Fitting an antibody Fv to a charged CARD surface

The site on this CARD domain-containing protein from Percomorphaceae is mostly helical and crowded with carboxylates, with basic residues among them and only a few hydrophobic side chains. A binder must strip water from these charged groups and offer them partners in return. All structures and binding outcomes here come from prediction, not measurement.

Target sequence: MLFSVRSQFVDAVSDPVLNKMLDQLLQQDIINDEEKDSVATKTKADKARTLIDMVRKKGARASSDVIKLIRKLDVHLSEKLHLS

Starting Fv: VH: QVQLQQSGPELVRPGASVKISCKASGYTLTAFSMNWVKQRPGQGLEWIGWILPYNDKTKYNEKFKGKATLTVDKSSSTAFMQLSSLTSEDSAVYFCATGQLRGKAYWGQGTTVTVSS VL: DIVMTQAAFSNPVTLGTSASISCRSSKSLLESGGLNLLYWYLQRPGQSPQLLIYRASNRASGVPDRFSGSGSGTDFALRISRVEAEDVGVYYCGQSLQGTRTFGTGTKLELK

Predicted starting complex, target first:
């Protein structure tokens, strides 16, 4: 599911939402410290691409957890990506 | 049944290079970060750096920049560390270890490197 | 650089009693989400290190509940209730703030 929305996510997500997603993913032990640090980038688009690709390669559980976070943190983004 | 199996002991001359391997089995290599740690005889642990196997991103302890090079071969599920320009200060046991995730972290058995004239 | 300070030795302990090991960092280990990026490891004689505690207070998988971590910011402790013979070894704290790692110098736990 995350692969199919990758480009839309990258285009639509805000930097504040990305930062909140990273904090929550670390807190929920879905990513670790090295992985959060590795998403550090100067542009929103690079951060978003790195985050979604990293999560997708962790498997379906991590992908489902990220979808739940998008729904919680940004209802507008969730609707735009058709996440239900 | 997760295992990080490291290559055997190395006896090398000063100025040479050595490449240590760490083969992962029983888990998906790209799911965890991979760290390398140095321990000199009778001394504590010293972090060298990490690599993320899924995209080859690395981060190094400044002390080891130019000394250590971290790589991964995903097809063989093996991480590598090359140490260059070896001196007696590089004689140590070297461990590979995953980063913590979901309460789990795995360590290799260690590889002894001995630098002798 | 973040310096992690530990005493080299704990007081020797009697089997079945409690031990406490302290760790101090030169800089707060709180990260932007409010977690303390502090870890505890045990290295038994002749063995590789093993993770005991992550993020200051969470036990790693398979670690008995007699191990507990506490502290925040710069001051942390590992408590071992009902010390067993298998707990002998060197205990390291480590930090992972900003994606780098440093370890304390280790505290050796000895039986009386």
């Amino acid at each position: 599911m995350l692969f199919s929305v990758r480009s839309q996510f990258v285009d639509a997500v805000s930097d504040p939402v990305l930062n909140k997603m990273l904090d929550q993913l670390l807190q929920q032990d879905i990513i670790n410290d090295e992985e959060k640090d590795s998403v550090a980038t100067k542009t929103k688009a690079d951060k978003a691409r790195t985050l979604i690709d990293m999560v997708r390669k962790k498997g379906a559980r991590a992908s489902s957890d990220v979808i739940k976070l998008i729904r919680k943190l940004d209802v507008h983004l969730s609707e735009k990506l058709h996440l239900s | 049944q997760v295992q990080l199996q490291q290559s055997g002991p190395e006896l090398v001359r000063p100025g040479a290079s050595v490449k240590i391997s760490c083969k992962a089995s029983g888990y998906t290599l790209t799911a965890f970060s991979m760290n390398w740690v140095k321990q000199r005889p009778g001394q504590g642990l010293e972090w060298i750096g990490w690599i993320l196997p899924y995209n080859d991103k690395t981060k190094y302890n400044e002390k080891f920049k130019g000394k250590a090079t971290l790589t991964v071969d995903k097809s063989s599920s093996t991480a590598f560390m090359q140490l260059s320009s070896l001196t007696s200060e590089d004689s140590a046991v070297y461990f590979c270890a995953t980063g913590q995730l979901r309460g789990k972290a795995y360590w290799g058995q260690g590889t002894t490197v001995t630098v002798s004239s | 650089d973040i310096v992690m300070t530990q005493a080299a030795f704990s007081n020797p302990v009697t089997l079945g009693t409690s031990a406490s090991i302290s760790c101090r960092s030169s800089k707060s280990l709180l990260e932007s989400g409010g977690l303390n990026l502090l870890y505890w490891y045990l290295q038994r004689p002749g063995q590789s290190p093993q993770l005991l505690i992550y993020r200051a207070s969470n036990r790693a998988s398979g670690v008995p509940d007699r191990f507990s971590g506490s502290g925040s910011g710069t001051d942390f402790a590992l408590r071992i209730s009902r010390v067993e013979a298998e707990d002998v070894g060197v205990y390291y704290c480590g930090q992972s703030l900003q994606g780098t790692r440093t370890f304390g110098t280790g505290t050796k736990l000895e039986l009386k």

Numbering runs sequentially along each chain. Each round alters the best design so far, the incumbent.

Round 1 pairs VH Y54W with VL S96A. The CDR-H2 tyrosine lies against target M54 and K57, and the CDR-L3 serine hydrogen-bonds to target D33. Predicted affinity is essentially unchanged, so the starting design stays. Tryptophan touches the same residues as tyrosine. Alanine loses the hydrogen bond, but VL R101 picks up a salt bridge to target D33, which may compensate.

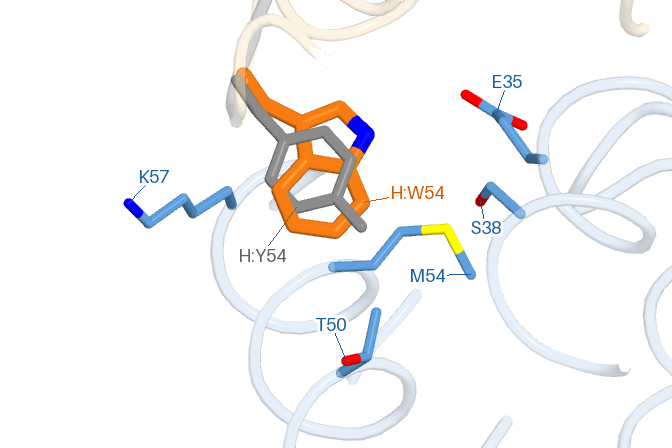
VH Y54W near target M54 and K57, with the old side chain gray, the new one orange and target residues blue. The close-ups each come from a single predicted structure, whose polar contacts are dashed; the text counts only contacts that most of the models share.

Round 2 makes VH Y54F alone, removing the hydroxyl from the ring that rests on target M54 and K57. Predicted affinity rises, and this becomes the incumbent. The ring now also reaches target D53, and VH A31 settles against target K58. Phenylalanine probably suits the methionine and the aliphatic stem of the lysine, with no hydroxyl to desolvate.

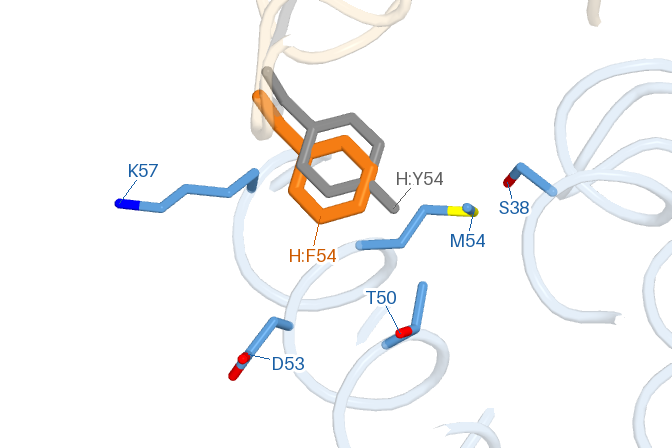
VH Y54F with target D53, M54 and K57.

Round 3 combines VH R102L and VL R55G. In the incumbent, the CDR-H3 arginine holds target D29 through its backbone and forms a salt bridge with target D65. The CDR-L2 arginine pairs with target D29 and hydrogen-bonds to the backbone of target L26. Predicted affinity falls sharply. Leucine keeps only the backbone bond and glycine makes no lasting contact. Losing positive charge beside an acidic patch is a plausible cause, though this round cannot divide the blame.

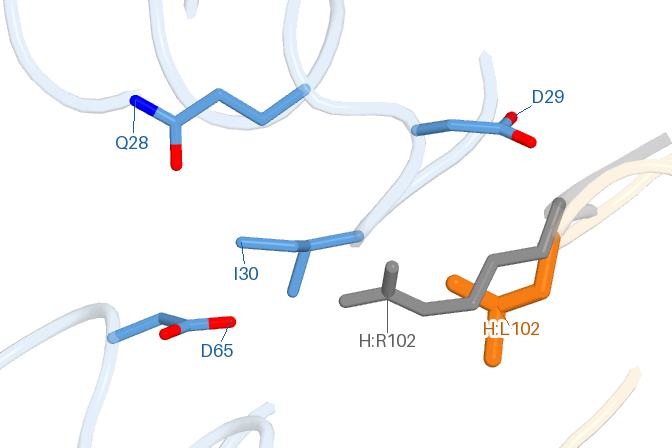
VH R102L with target D29 and D65.

In round 4, VH F54W enlarges the ring lying on target D53, M54 and K57. The predicted affinity falls, and phenylalanine stays. The indole misses target D53, and VH A31 no longer rests on target K58, suggesting that the larger ring seats less well.

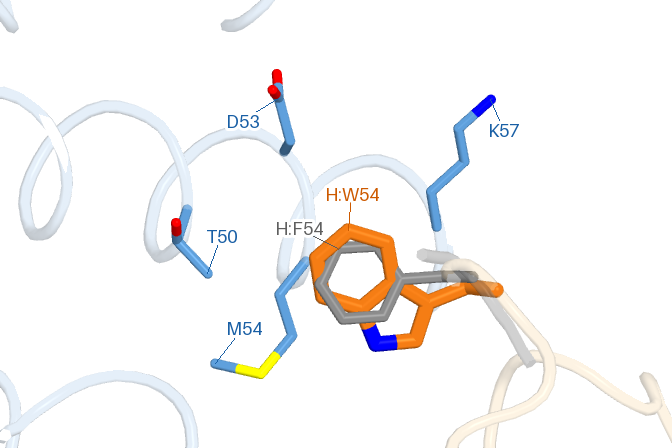
VH F54W with target D53, M54 and K57.

Round 5 brings VH L52Y and VH L101R. The first leucine, in CDR-H2, touches target E35, while the second, in CDR-H3, covers target I30, I31 and N32. A large fall in predicted affinity follows. Tyrosine adds contact with target M54, but arginine retains only target I30 and puts its charge near target K58. Poorer packing and repulsion could explain the loss, although the tyrosine may contribute.

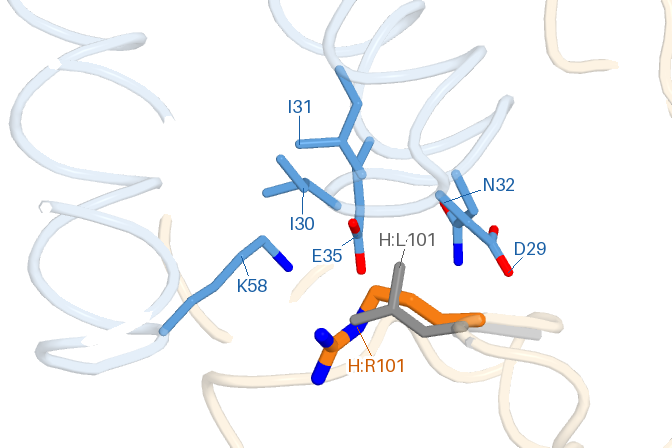
VH L101R with target I30, I31, N32 and K58.

Round 6 tries VH R102E with VL Y39D. The arginine engages target D29 and D65, and the CDR-L1 tyrosine hydrogen-bonds to target D33. Predicted affinity falls steeply. The complex cannot be placed reliably, so there are no new contacts to read. Both replacements bring carboxylates toward target carboxylates, making repulsion a reasonable guess.

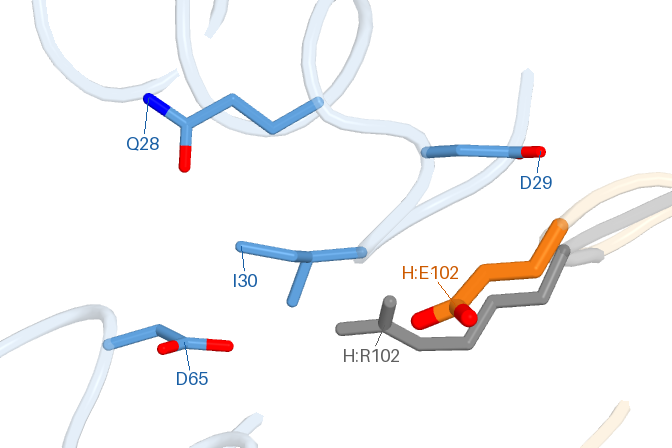
VH R102E laid onto the earlier design's pose, with target D29 and D65.

Round 7 is VL S32V, at a CDR-L1 serine that hydrogen-bonds to target D23 and K36. Predicted affinity holds level, and the incumbent stands. Valine has no hydroxyl and makes no persistent contact, so those bonds seem to be worth little more than the bonds to water they displace.

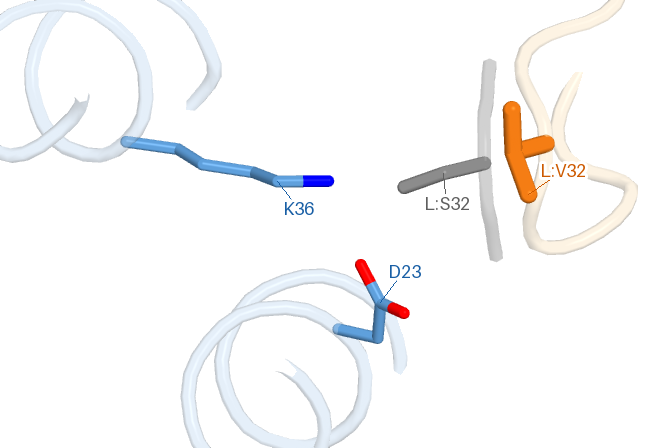
VL S32V with target D23 and K36.

In round 8, VL R101L replaces the CDR-L3 arginine that forms a salt bridge with target E34. There is no appreciable change in predicted affinity, and arginine is retained. Leucine leaves the target alone. The bridge may be dispensable because VH S33 and N35 also hydrogen-bond to that glutamate.

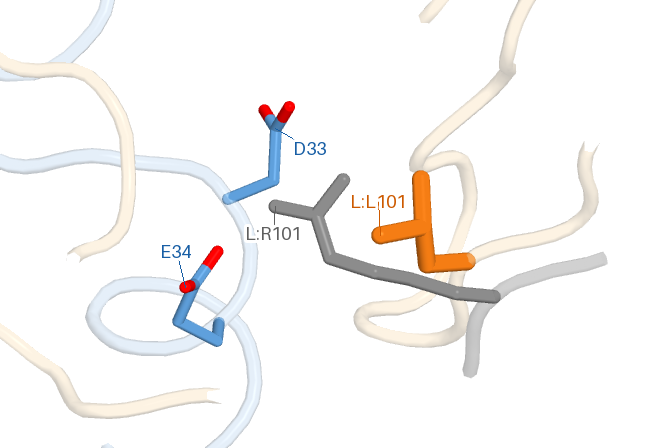
VL R101L with target D33 and E34.

Round 9 joins VH S33D to VH L52F. The CDR-H1 serine hydrogen-bonds to target N32 and E34, and the leucine leans on target E35. Predicted affinity falls a long way, and no trustworthy pose emerges. Aspartate would face a glutamate at close range, which looks unfavorable, but crowding by the phenylalanine cannot be excluded.

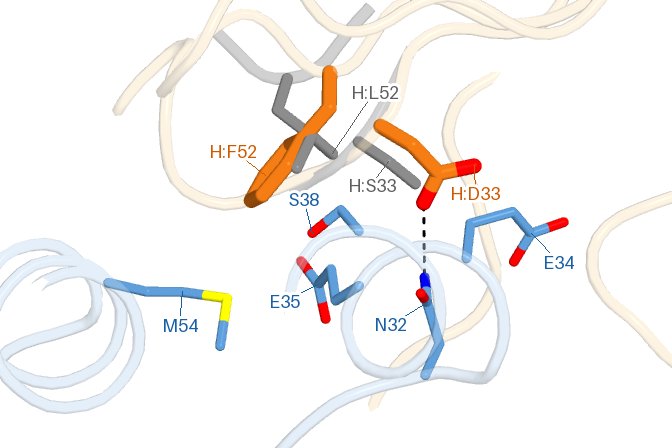
VH S33D and L52F with target N32, E34 and E35.

Round 10 shortens a CDR-H2 asparagine that only grazes target T50, through VH N55S. Predicted affinity falls, so asparagine stays. Serine has no regular partner, and elsewhere VH T30, A31 and R102 lose contacts with target K57, K58 and D65, respectively. The direct contact hardly explains this; perhaps asparagine helps shape the loop.

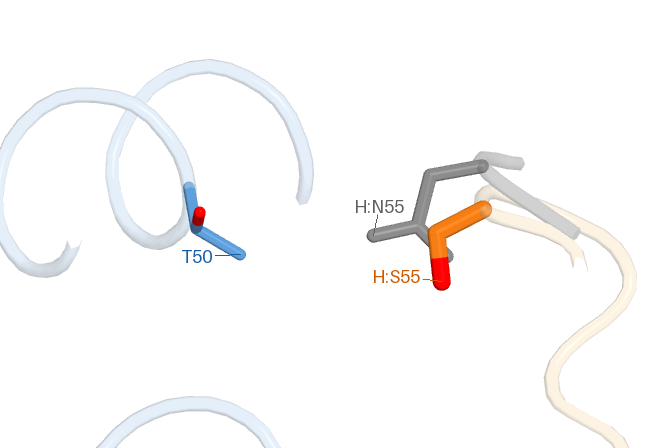
VH N55S with target T50.

Round 11 makes VH R102G, deleting the side chain that lies along target D29 and pairs with target D65. Predicted affinity stays about the same, leaving the incumbent in place. Glycine preserves the backbone bond to target D29, so the salt bridge appears expendable. That shifts suspicion in round 3 toward VL R55G, though leucine could carry a cost that glycine avoids.

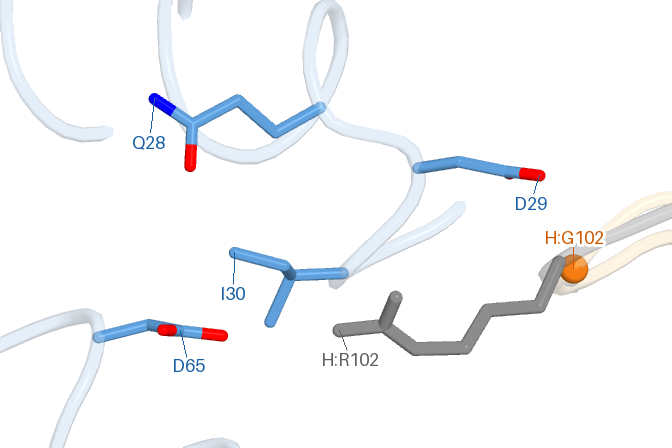
VH R102G with target D29 and D65.

Round 12 reverses a charge in CDR-H2 with VH K57D, where the lysine rests against target S38. Up goes the predicted affinity, and the replacement is carried forward. Aspartate hydrogen-bonds to target S38 and forms a salt bridge with target K42. The likely benefit is that the target's lysine now meets a partner instead of another positive charge.

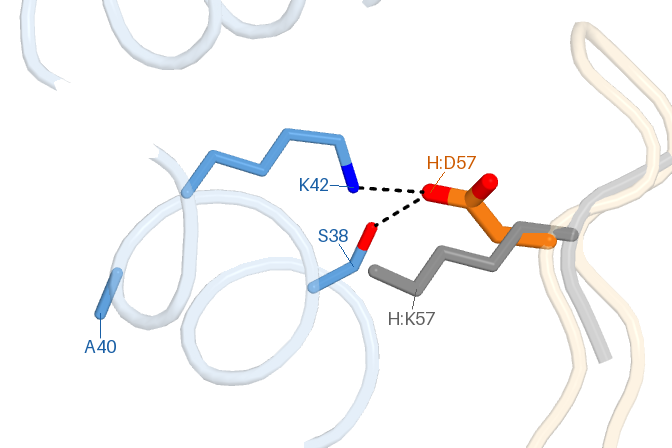
VH K57D with target S38 and K42.

In round 13, VL S32T adds a methyl group to the serine bonded to target D23 and K36. Predicted affinity is steady, and serine remains. Threonine preserves the hydrogen bonds. Together with the valine result, this suggests a position indifferent among these small side chains.

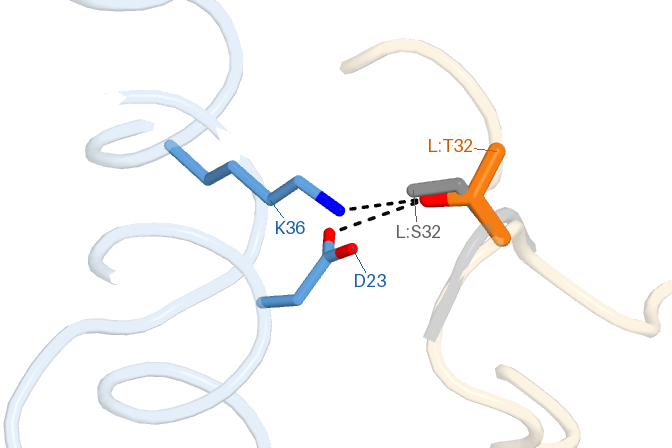
VL S32T with target D23 and K36.

Round 14 introduces VH G99L and VL G99L. The CDR-H3 glycine just brushes target N32 and E34, and the CDR-L3 glycine target D33 and D37. Predicted affinity falls heavily. VH L99 gains a backbone bond to target N32 and VL L99 touches target D37, but VH K59 loses its salt bridge to target D37 and VH Q100 its hydrogen bond to target D29. Bulk at either position may displace neighbors or strain a loop that needs glycine.

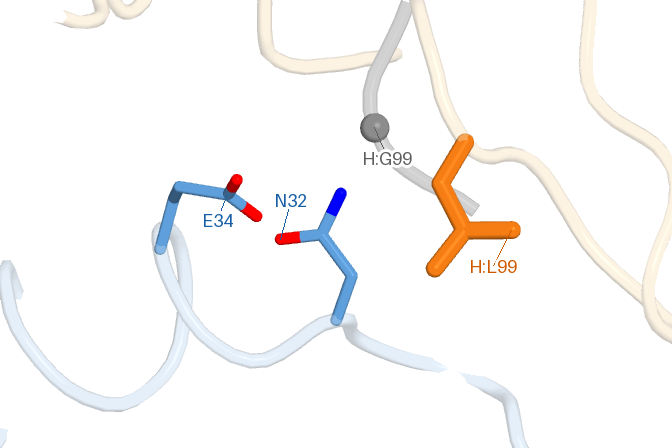
VH G99L with target N32 and E34.

Round 15 tests VL R101V, again at the arginine paired with target E34. The change leaves predicted affinity much where it was, and is not kept. Like leucine, valine does not engage the target, reinforcing the inference that this salt bridge adds little.

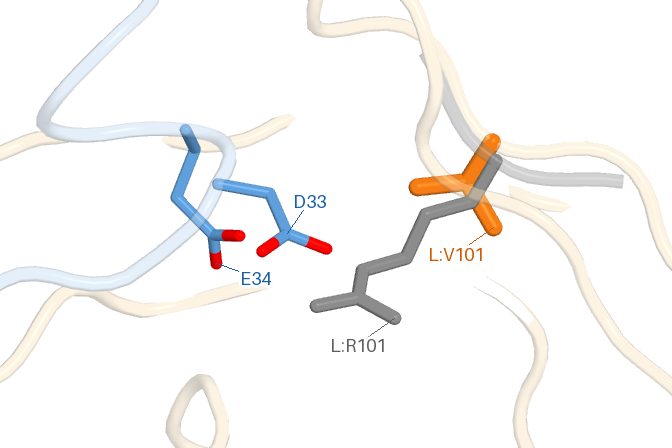
VL R101V with target D33 and E34.

Round 16 is VL L35I, at a CDR-L1 leucine lying over target L26 and Q27. Predicted affinity barely moves, so leucine stays. Isoleucine keeps only target Q27, while VL R101 gains a salt bridge to target D33. Either the lost packing is minor or the changes offset each other.

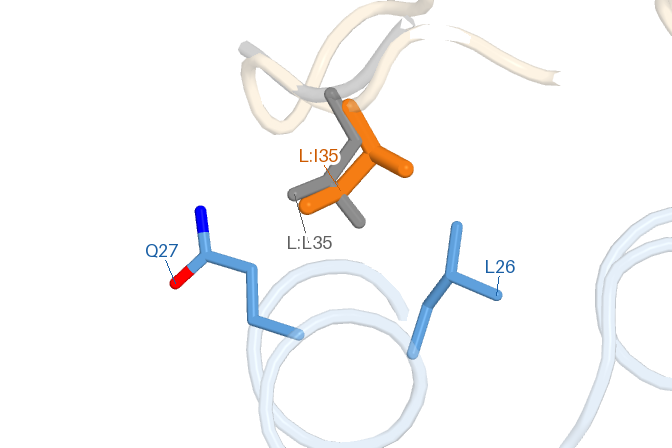
VL L35I with target L26 and Q27.

Round 17 makes VH L29I, at a CDR-H1 position with no sustained target contact. Predicted affinity is unaffected, and the incumbent is kept. Isoleucine also stays clear of the target, and presumably supports the loop about as well.

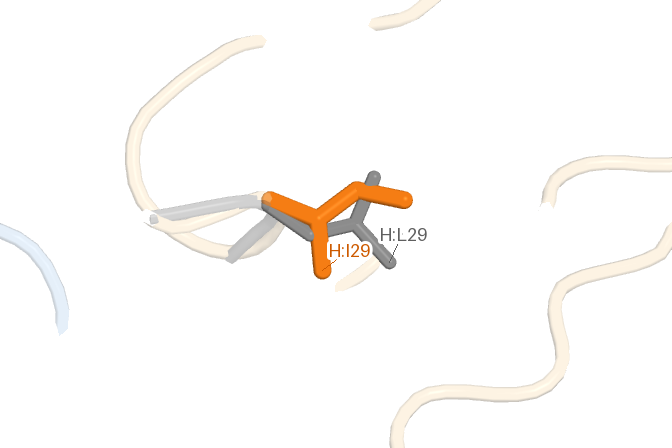
VH L29I, with no target residue near enough to draw.

Round 18 combines VH F32L with VH D57Q. The CDR-H1 phenylalanine skims target E35, and the aspartate binds target S38 and K42. Predicted affinity rises, and both replacements enter the incumbent. Leucine lightly touches target N32 and E35, while glutamine lies against target S38 and hydrogen-bonds to target K42. Nearby, VH S33 gains a backbone hydrogen bond with target E35, as VH L52 loses touch with it. Neither replacement can be credited alone, but a neutral hydrogen-bond acceptor seems an adequate partner for the lysine.

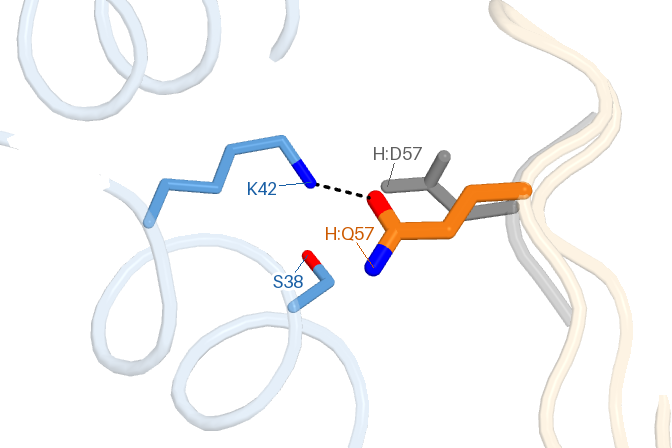
VH D57Q with target S38 and K42.

This design is the best overall, with a confidently modelled interface and predicted affinity far above the starting point. It carries VH F32L, Y54F and K57Q, and VL is unchanged.

Final Fv: VH: QVQLQQSGPELVRPGASVKISCKASGYTLTALSMNWVKQRPGQGLEWIGWILPFNDQTKYNEKFKGKATLTVDKSSSTAFMQLSSLTSEDSAVYFCATGQLRGKAYWGQGTTVTVSS VL: DIVMTQAAFSNPVTLGTSASISCRSSKSLLESGGLNLLYWYLQRPGQSPQLLIYRASNRASGVPDRFSGSGSGTDFALRISRVEAEDVGVYYCGQSLQGTRTFGTGTKLELK

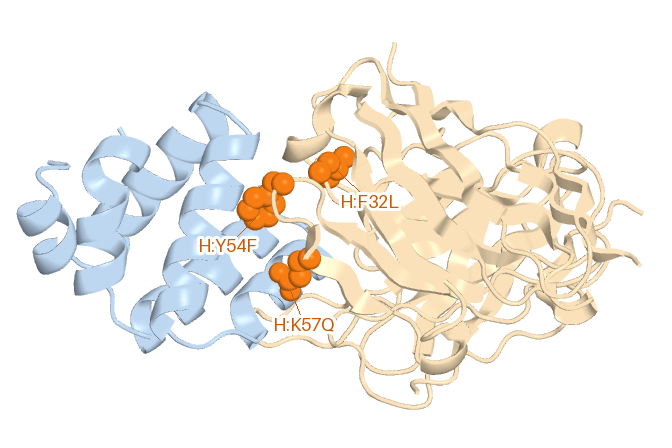
The whole final complex, with the target pale blue, the binder pale orange and side chains that differ from the start as orange spheres.

The predictions favor a binder that grips the target stretch from D29 to E35 with hydrogen-bond donors and selective packing. VH S33 and N35 serve target E34, VL Y39 serves target D33, VL R55 supplies positive charge to target D29, and VH L101 covers target I30 to N32. Support for keeping these is indirect, since they were either left alone or changed only in pairs. Beside this core, the predictions prefer phenylalanine at VH 54 over tyrosine or tryptophan, asparagine at VH 55, and an acceptor for target K42 at VH 57, either aspartate or glutamine accompanied by VH L32.

They disfavor designs that put carboxylates against the acidic patch, bring arginine to VH 101 along with a ring at VH 52, or fill both position 99 glycines with leucine. The side-chain bonds of VL S32, VL R101 and VH R102 can each be given up with little predicted cost, so a drawn hydrogen bond or salt bridge is not enough to show that this target needs it.